# Engineering a nanobody against a CENP-V/GFA domain

The target is a bacterial CENP-V/GFA domain-containing protein.

Target sequence: MIVAACHCGSLRLEIDSPPTEITECNCSICRRYGVLWAYYTPDQVRLQAGALTDIYMWDDRSIAFHRCRTCGCVSHWAPVDPGRNRMGINARLMAPEIVAQARVRHLDGANTERYID

Starting nanobody sequence: QVQLVETGGGLVQPGGSLRLSCTASGFNLSYHVMNWVRQAPGKGLEWLSGITSRRGETYYADSVKGRFTISRDNAKNTLYLQMNSLQPDDTAVYFCAKPLSLPYGDPDGIEAFHYWGQGTQVTVSS

All structures and binding effects described here are computed predictions, not experimental measurements.

## Mutant 1: V33N

With V33N in CDR1, predicted affinity falls sharply relative to the starting nanobody, which remains the template, the best design so far. Valine rests against target T112 and E113, and its backbone hydrogen-bonds to E113. The mutant cannot be placed reliably on the target, so a need for valine's nonpolar surface is only an inference.

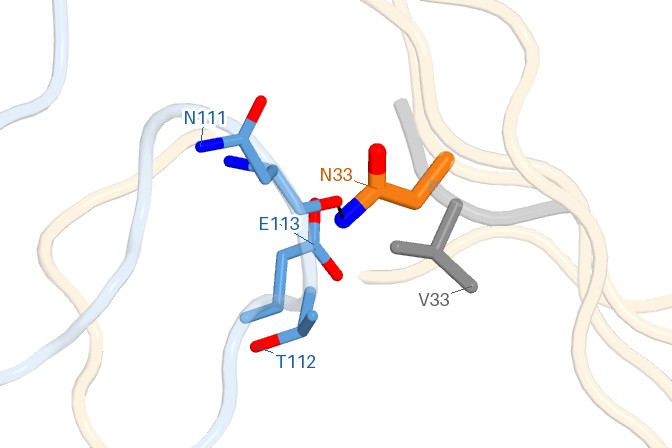
V33N beside target N111, T112 and E113, with the old side chain gray, the new one orange and target residues blue. These views use one predicted model apiece and draw its polar contacts as dashes; the description keeps to bonds found in a majority of the models.

## Mutant 2: R55E

Reversing a charge in CDR2 with R55E leaves predicted affinity about the same, and the template stands. Both residues touch target N111 and hydrogen-bond to it through the backbone, an interaction that needs no particular charge.

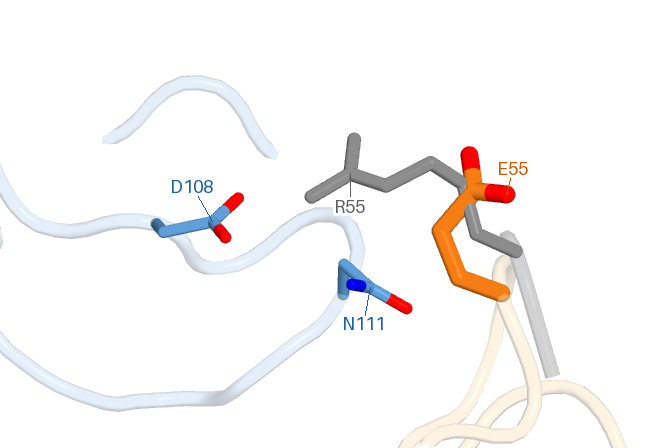
R55E with target D108 and N111.

## Mutant 3: R55N

The uncharged replacement R55N is predicted to bind much like the template and is not kept. The contacts with target N111 persist. Since positive, negative and neutral residues all serve, the backbone probably matters most here.

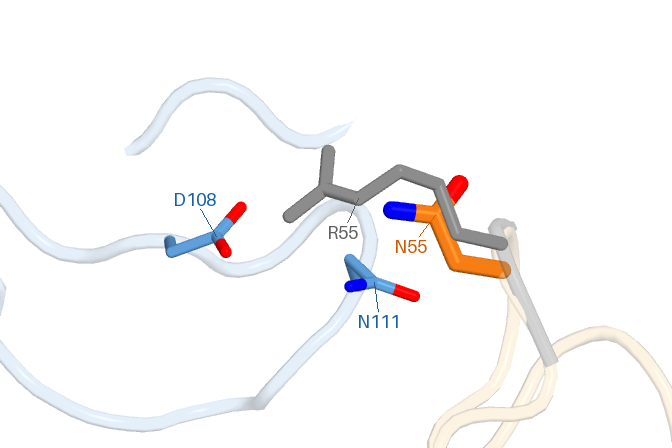
R55N with target D108 and N111.

## Mutant 4: S101H

In CDR3, S101H brings no clear predicted change, so serine stays. Its hydrogen bonds to target D60 and S62 give way to histidine's packing and hydrogen bond with target E113. Binder L102 also trades target L107, G109 and E113 for I63 and W77. These exchanges may roughly cancel.

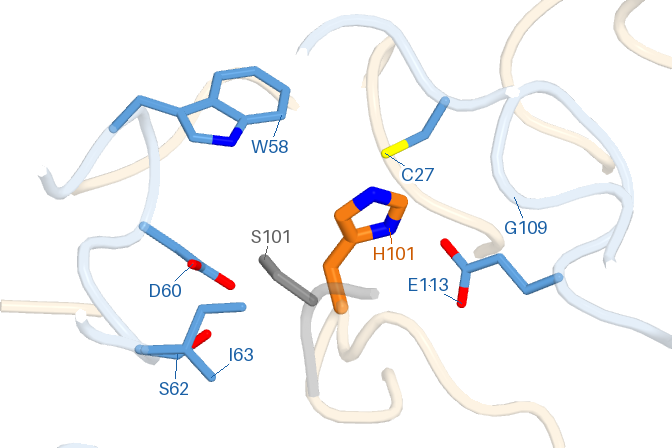
S101H amid target residues including D60, S62 and E113.

## Mutant 5: P103M

Predicted affinity holds steady with P103M in CDR3, and the template is unchanged. Proline nestles among target C30, W37, F65 and W77, with a backbone hydrogen bond to Y39. Methionine instead meets target W77, R84 and R86, and binder S101 loses its hydrogen bonds. Binder L102 picks up target I63, F65 and W77, perhaps compensating by covering part of the vacated surface.

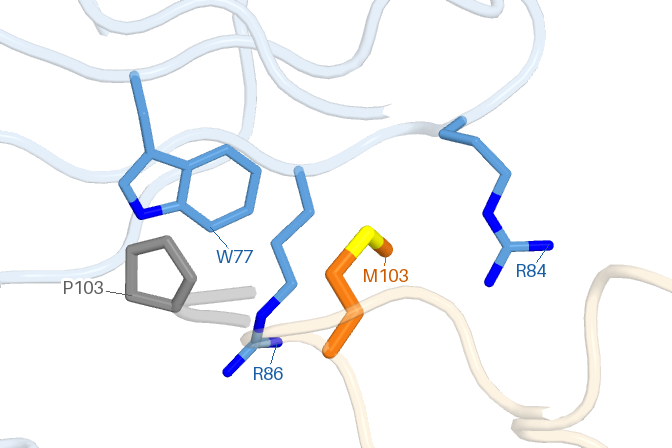
P103M near target W77, R84 and R86, with the old binder superimposed on the new pose.

## Mutant 6: D106P

D106P in CDR3 gives a predicted gain and becomes the template. Aspartate has no consistent partner, whereas proline lies against target Y115. Binder Y104 also reaches target I63, and the backbone of binder A112 hydrogen-bonds to target R84. Proline's ring suits an aromatic neighbor and restricts the backbone, so it may both add contact and steady the loop.

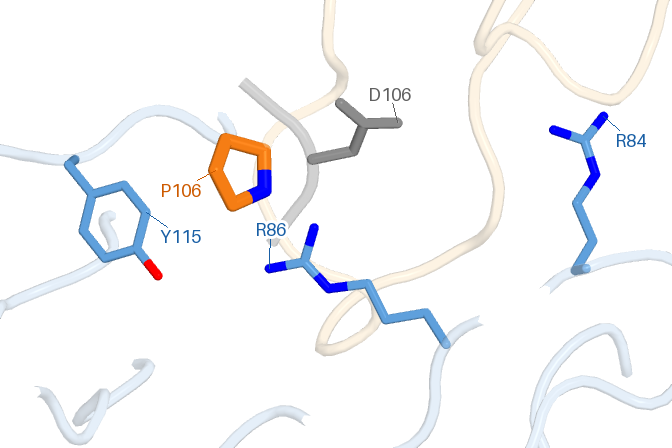
D106P with target R84, R86 and Y115.

## Mutant 7: P103V

On the new template, P103V is predicted to bind worse and is dropped. Valine finds no lasting contact, giving up proline's place in the target's aromatic cluster and its bond to Y39. Binder S101 loses its hydrogen bonds too. Binder L102 again takes up target F65 and W77, but valine, unlike methionine, gains no alternative partners, which may explain the difference.

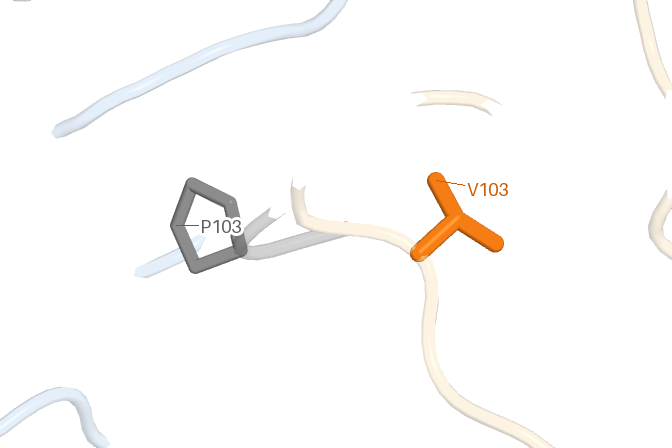
P103V, with the old binder superimposed on the new pose.

## Mutant 8: P106V

Predicted affinity falls with P106V, so proline stays. Its contact with target Y115 is replaced by a glancing approach to R86. Binder G105 gains a backbone hydrogen bond to target R86, but binder A112 and F113 lose theirs to target R84. Nonpolar character alone seems insufficient here.

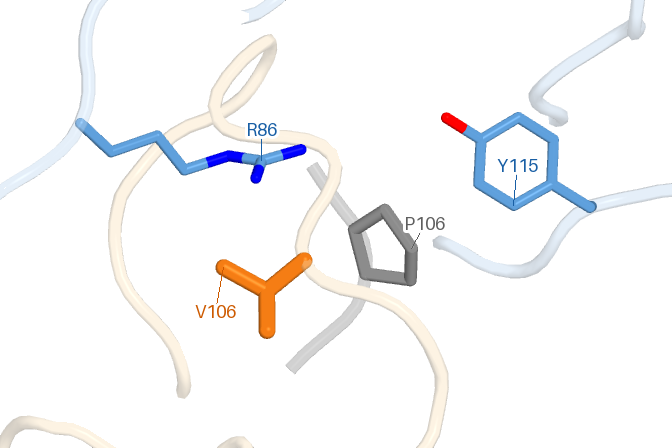
P106V with target R86 and Y115.

## Mutant 9: Y31F

Y31F in CDR1 makes little difference to predicted affinity and is not adopted. Phenylalanine lies against target W58 and D59 as tyrosine does, suggesting that the hydroxyl group is dispensable.

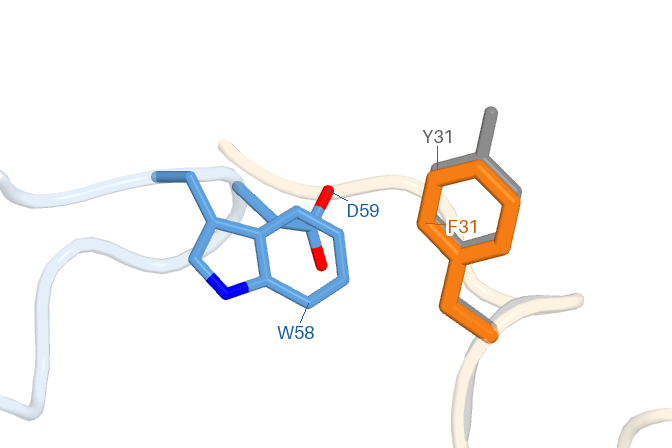
Y31F with target W58 and D59.

## Mutant 10: V33R

A large predicted loss follows V33R, and the template keeps valine. Arginine hydrogen-bonds to the backbone of target T112 but loses valine's packing and brings positive charge near target R114. Binder T52 also loses its hold on target N111 and T112. Together with V33N, this suggests that the site suits a compact, nonpolar side chain.

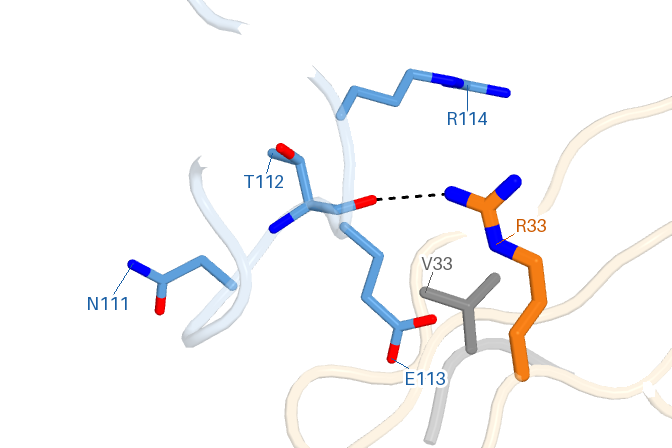
V33R with target N111, T112, E113 and R114.

## Mutant 11: P106E

The P106E mutant is predicted to bind worse and is set aside. Glutamate leans on target R86 instead of Y115, without forming a salt bridge. Binder Y104, A112 and F113 all lose interactions with target R84. As with valine, the likely cost is a loop shape that proline supports.

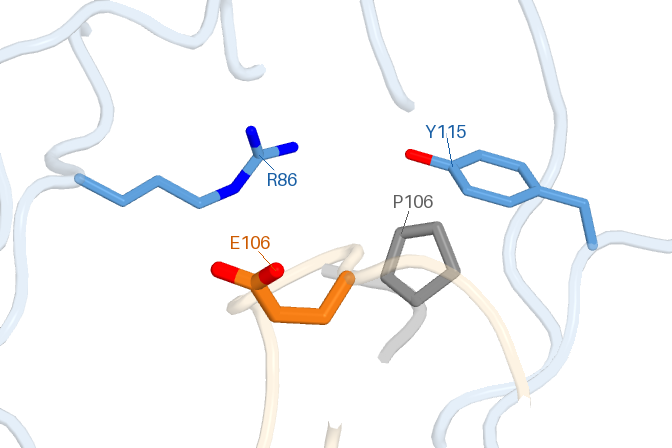
P106E with target R86 and Y115.

## Mutant 12: R54Y

Predicted affinity is essentially unchanged by R54Y in CDR2, and arginine is retained. Either residue contacts target N111 and hydrogen-bonds to it through the backbone. As at binder position 55, side-chain identity appears secondary.

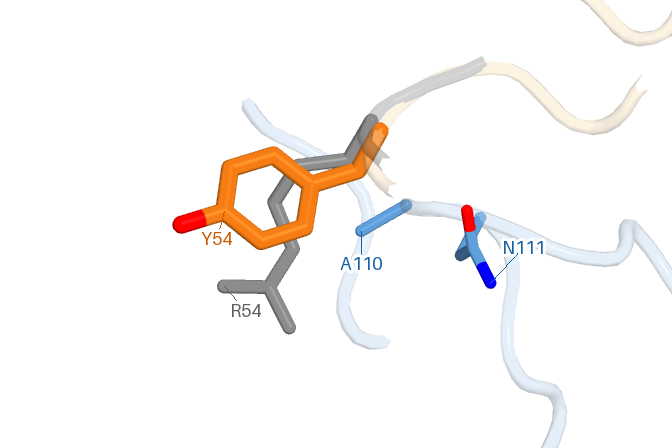
R54Y with target A110 and N111.

## Mutant 13: S101Y

S101Y is predicted to bind about as well as the template, which stays in place. Tyrosine spreads across target C27, I29, W58, I63 and F65 and keeps the backbone bond to S62. However, serine's bond to target D60 disappears, and binder L102 and Y104 lose some packing. These losses may offset the added surface.

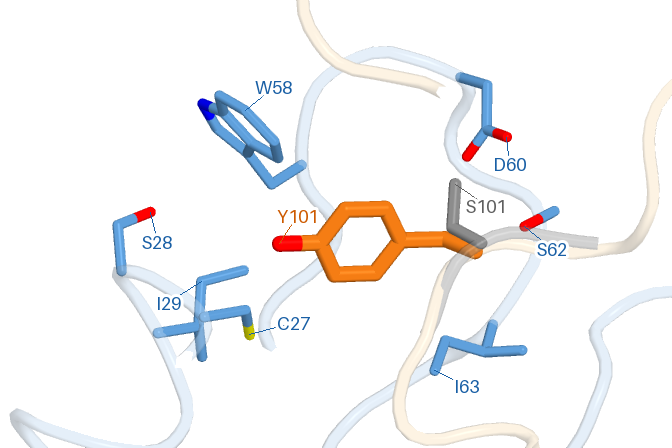
S101Y amid target residues including C27, I29, W58, D60, S62 and I63.

## Mutant 14: L102P

Predicted affinity rises with L102P in CDR3, making L102P+D106P the template. Proline keeps leucine's contacts with target G109 and E113 and exchanges C25 and L107 for C27. Elsewhere, binder P103 reaches target C25, binder H32 meets target D60, and binder P106 gains a backbone hydrogen bond to target R86. A stiffer loop may seat the surrounding residues better.

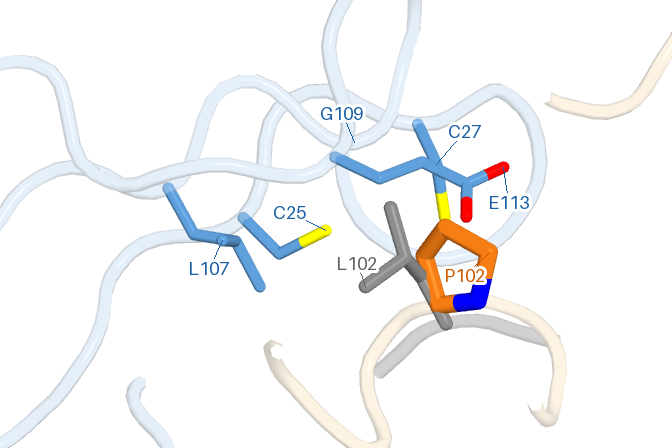
L102P with target C25, C27, L107, G109 and E113.

## Mutant 15: G105P

G105P in CDR3 yields a predicted gain and joins the template. Glycine only grazes target Y39, R86 and L107, while proline sits against Y39, W77 and R86. Binder P106 also gains target L107, although some contacts lapse, including binder S101's backbone bond to target S62. Exchanging flexible glycine for a ring plausibly fills space and lowers the cost of ordering the loop.

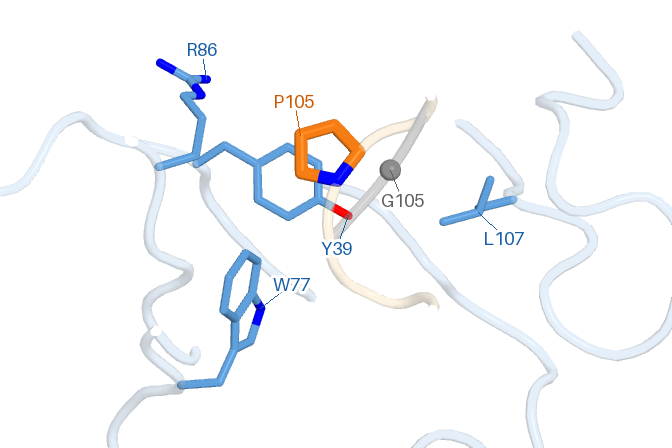
G105P with target Y39, W77, R86 and L107.

## Mutant 16: P103L

With P103L, predicted affinity falls steeply, and the template keeps proline. The local contacts do not explain this, since leucine retains the target's aromatic cluster and the bond to Y39. Nearby, binder S101 loses its bond to target D60, and binder Y104 loses target I63 and P79. This proline-rich loop may adapt less readily than the one that tolerates methionine, but both template and replacement differ, so the cause is uncertain.

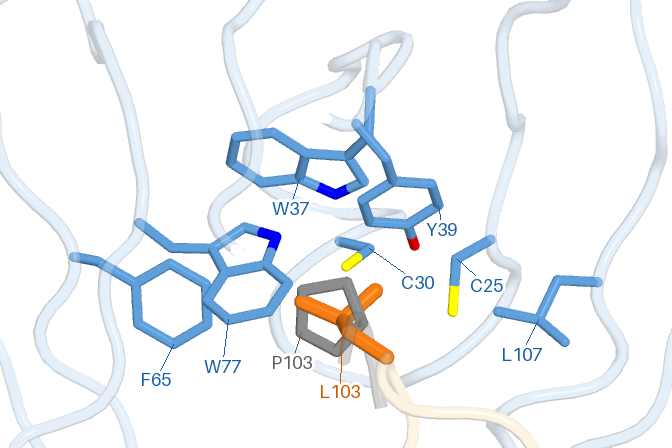
P103L amid target residues including C30, W37, Y39, F65 and W77.

## Mutant 17: Y31H

Y31H produces no appreciable predicted change and is not carried forward. Histidine preserves tyrosine's contacts with target W58 and D59 and adds a hydrogen bond to D59. That bond may merely replace one to water, and all three rings tested here appear adequate.

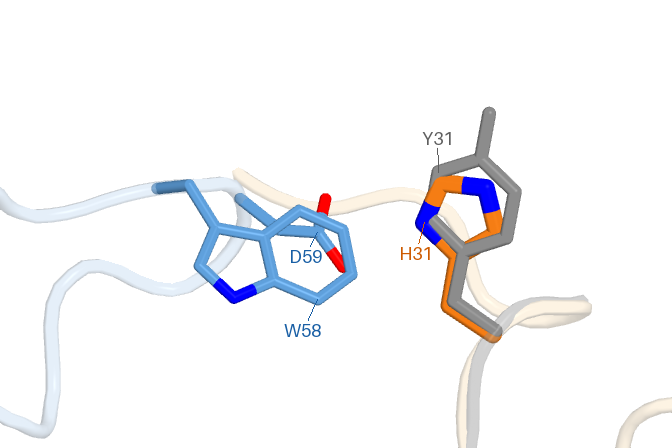
Y31H with target W58 and D59.

## Mutant 18: G26P

Predicted affinity stays level with G26P in CDR1, so glycine remains. Glycine brushes target D59 and D60, whereas proline makes no persistent contact, though binder H32 now touches target D60. A proline at the fringe of the interface seems to offer little.

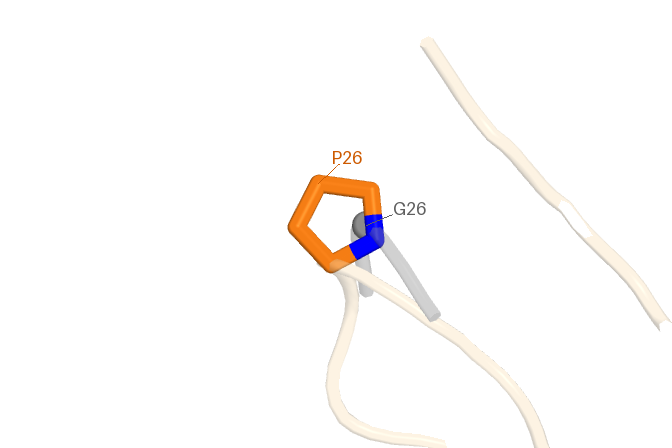
Close-up of G26P.

## What the predictions favor

The best design is L102P+G105P+D106P. It has a confidently modelled interface and is predicted to bind far better than the starting nanobody.

Final sequence: QVQLVETGGGLVQPGGSLRLSCTASGFNLSYHVMNWVRQAPGKGLEWLSGITSRRGETYYADSVKGRFTISRDNAKNTLYLQMNSLQPDDTAVYFCAKPLSPPYPPPDGIEAFHYWGQGTQVTVSS

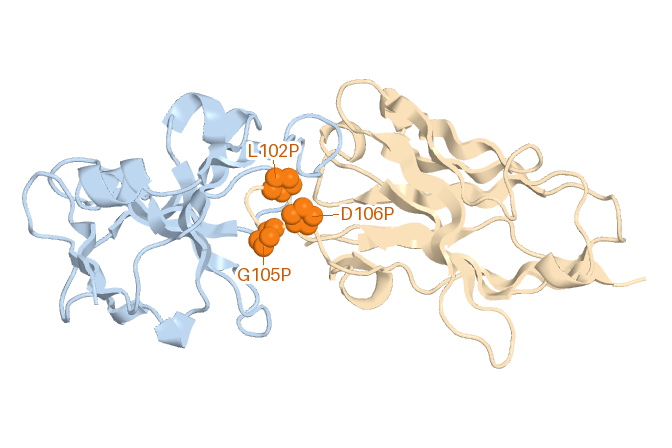
The final complex, with the target pale blue, the binder pale orange and side chains that differ from the start as orange spheres.

The predictions favor a proline-rich CDR3 laid across the target's aromatic surface. Binder P103 occupies the cluster of target W37, F65 and W77, while binder Y104 spans target I63, W77, P79, R84 and R86. Around them, proline is preferred at binder position 102 against target G109 and E113, at 105 against Y39, W77 and R86, and at 106 against L107 and Y115.

Outside CDR3, the predictions favor compact, nonpolar valine at binder position 33, beside the CDR2 hydrogen bonds to target N111. Binder H32 and K98 engage target D59 and D60, and binder residues 112 to 114 hold target R84, although these, like Y104, are untested by replacement. Binder position 31 accepts each aromatic ring tried, and positions 54, 55 and 101 tolerate varied side chains without a predicted gain.

The changes to avoid are polar or positively charged residues at binder position 33, valine or leucine at 103, and loss of proline at 106. Extra contacts alone do not reliably raise predicted affinity, so each replacement is best judged together with what its neighbors gain or lose.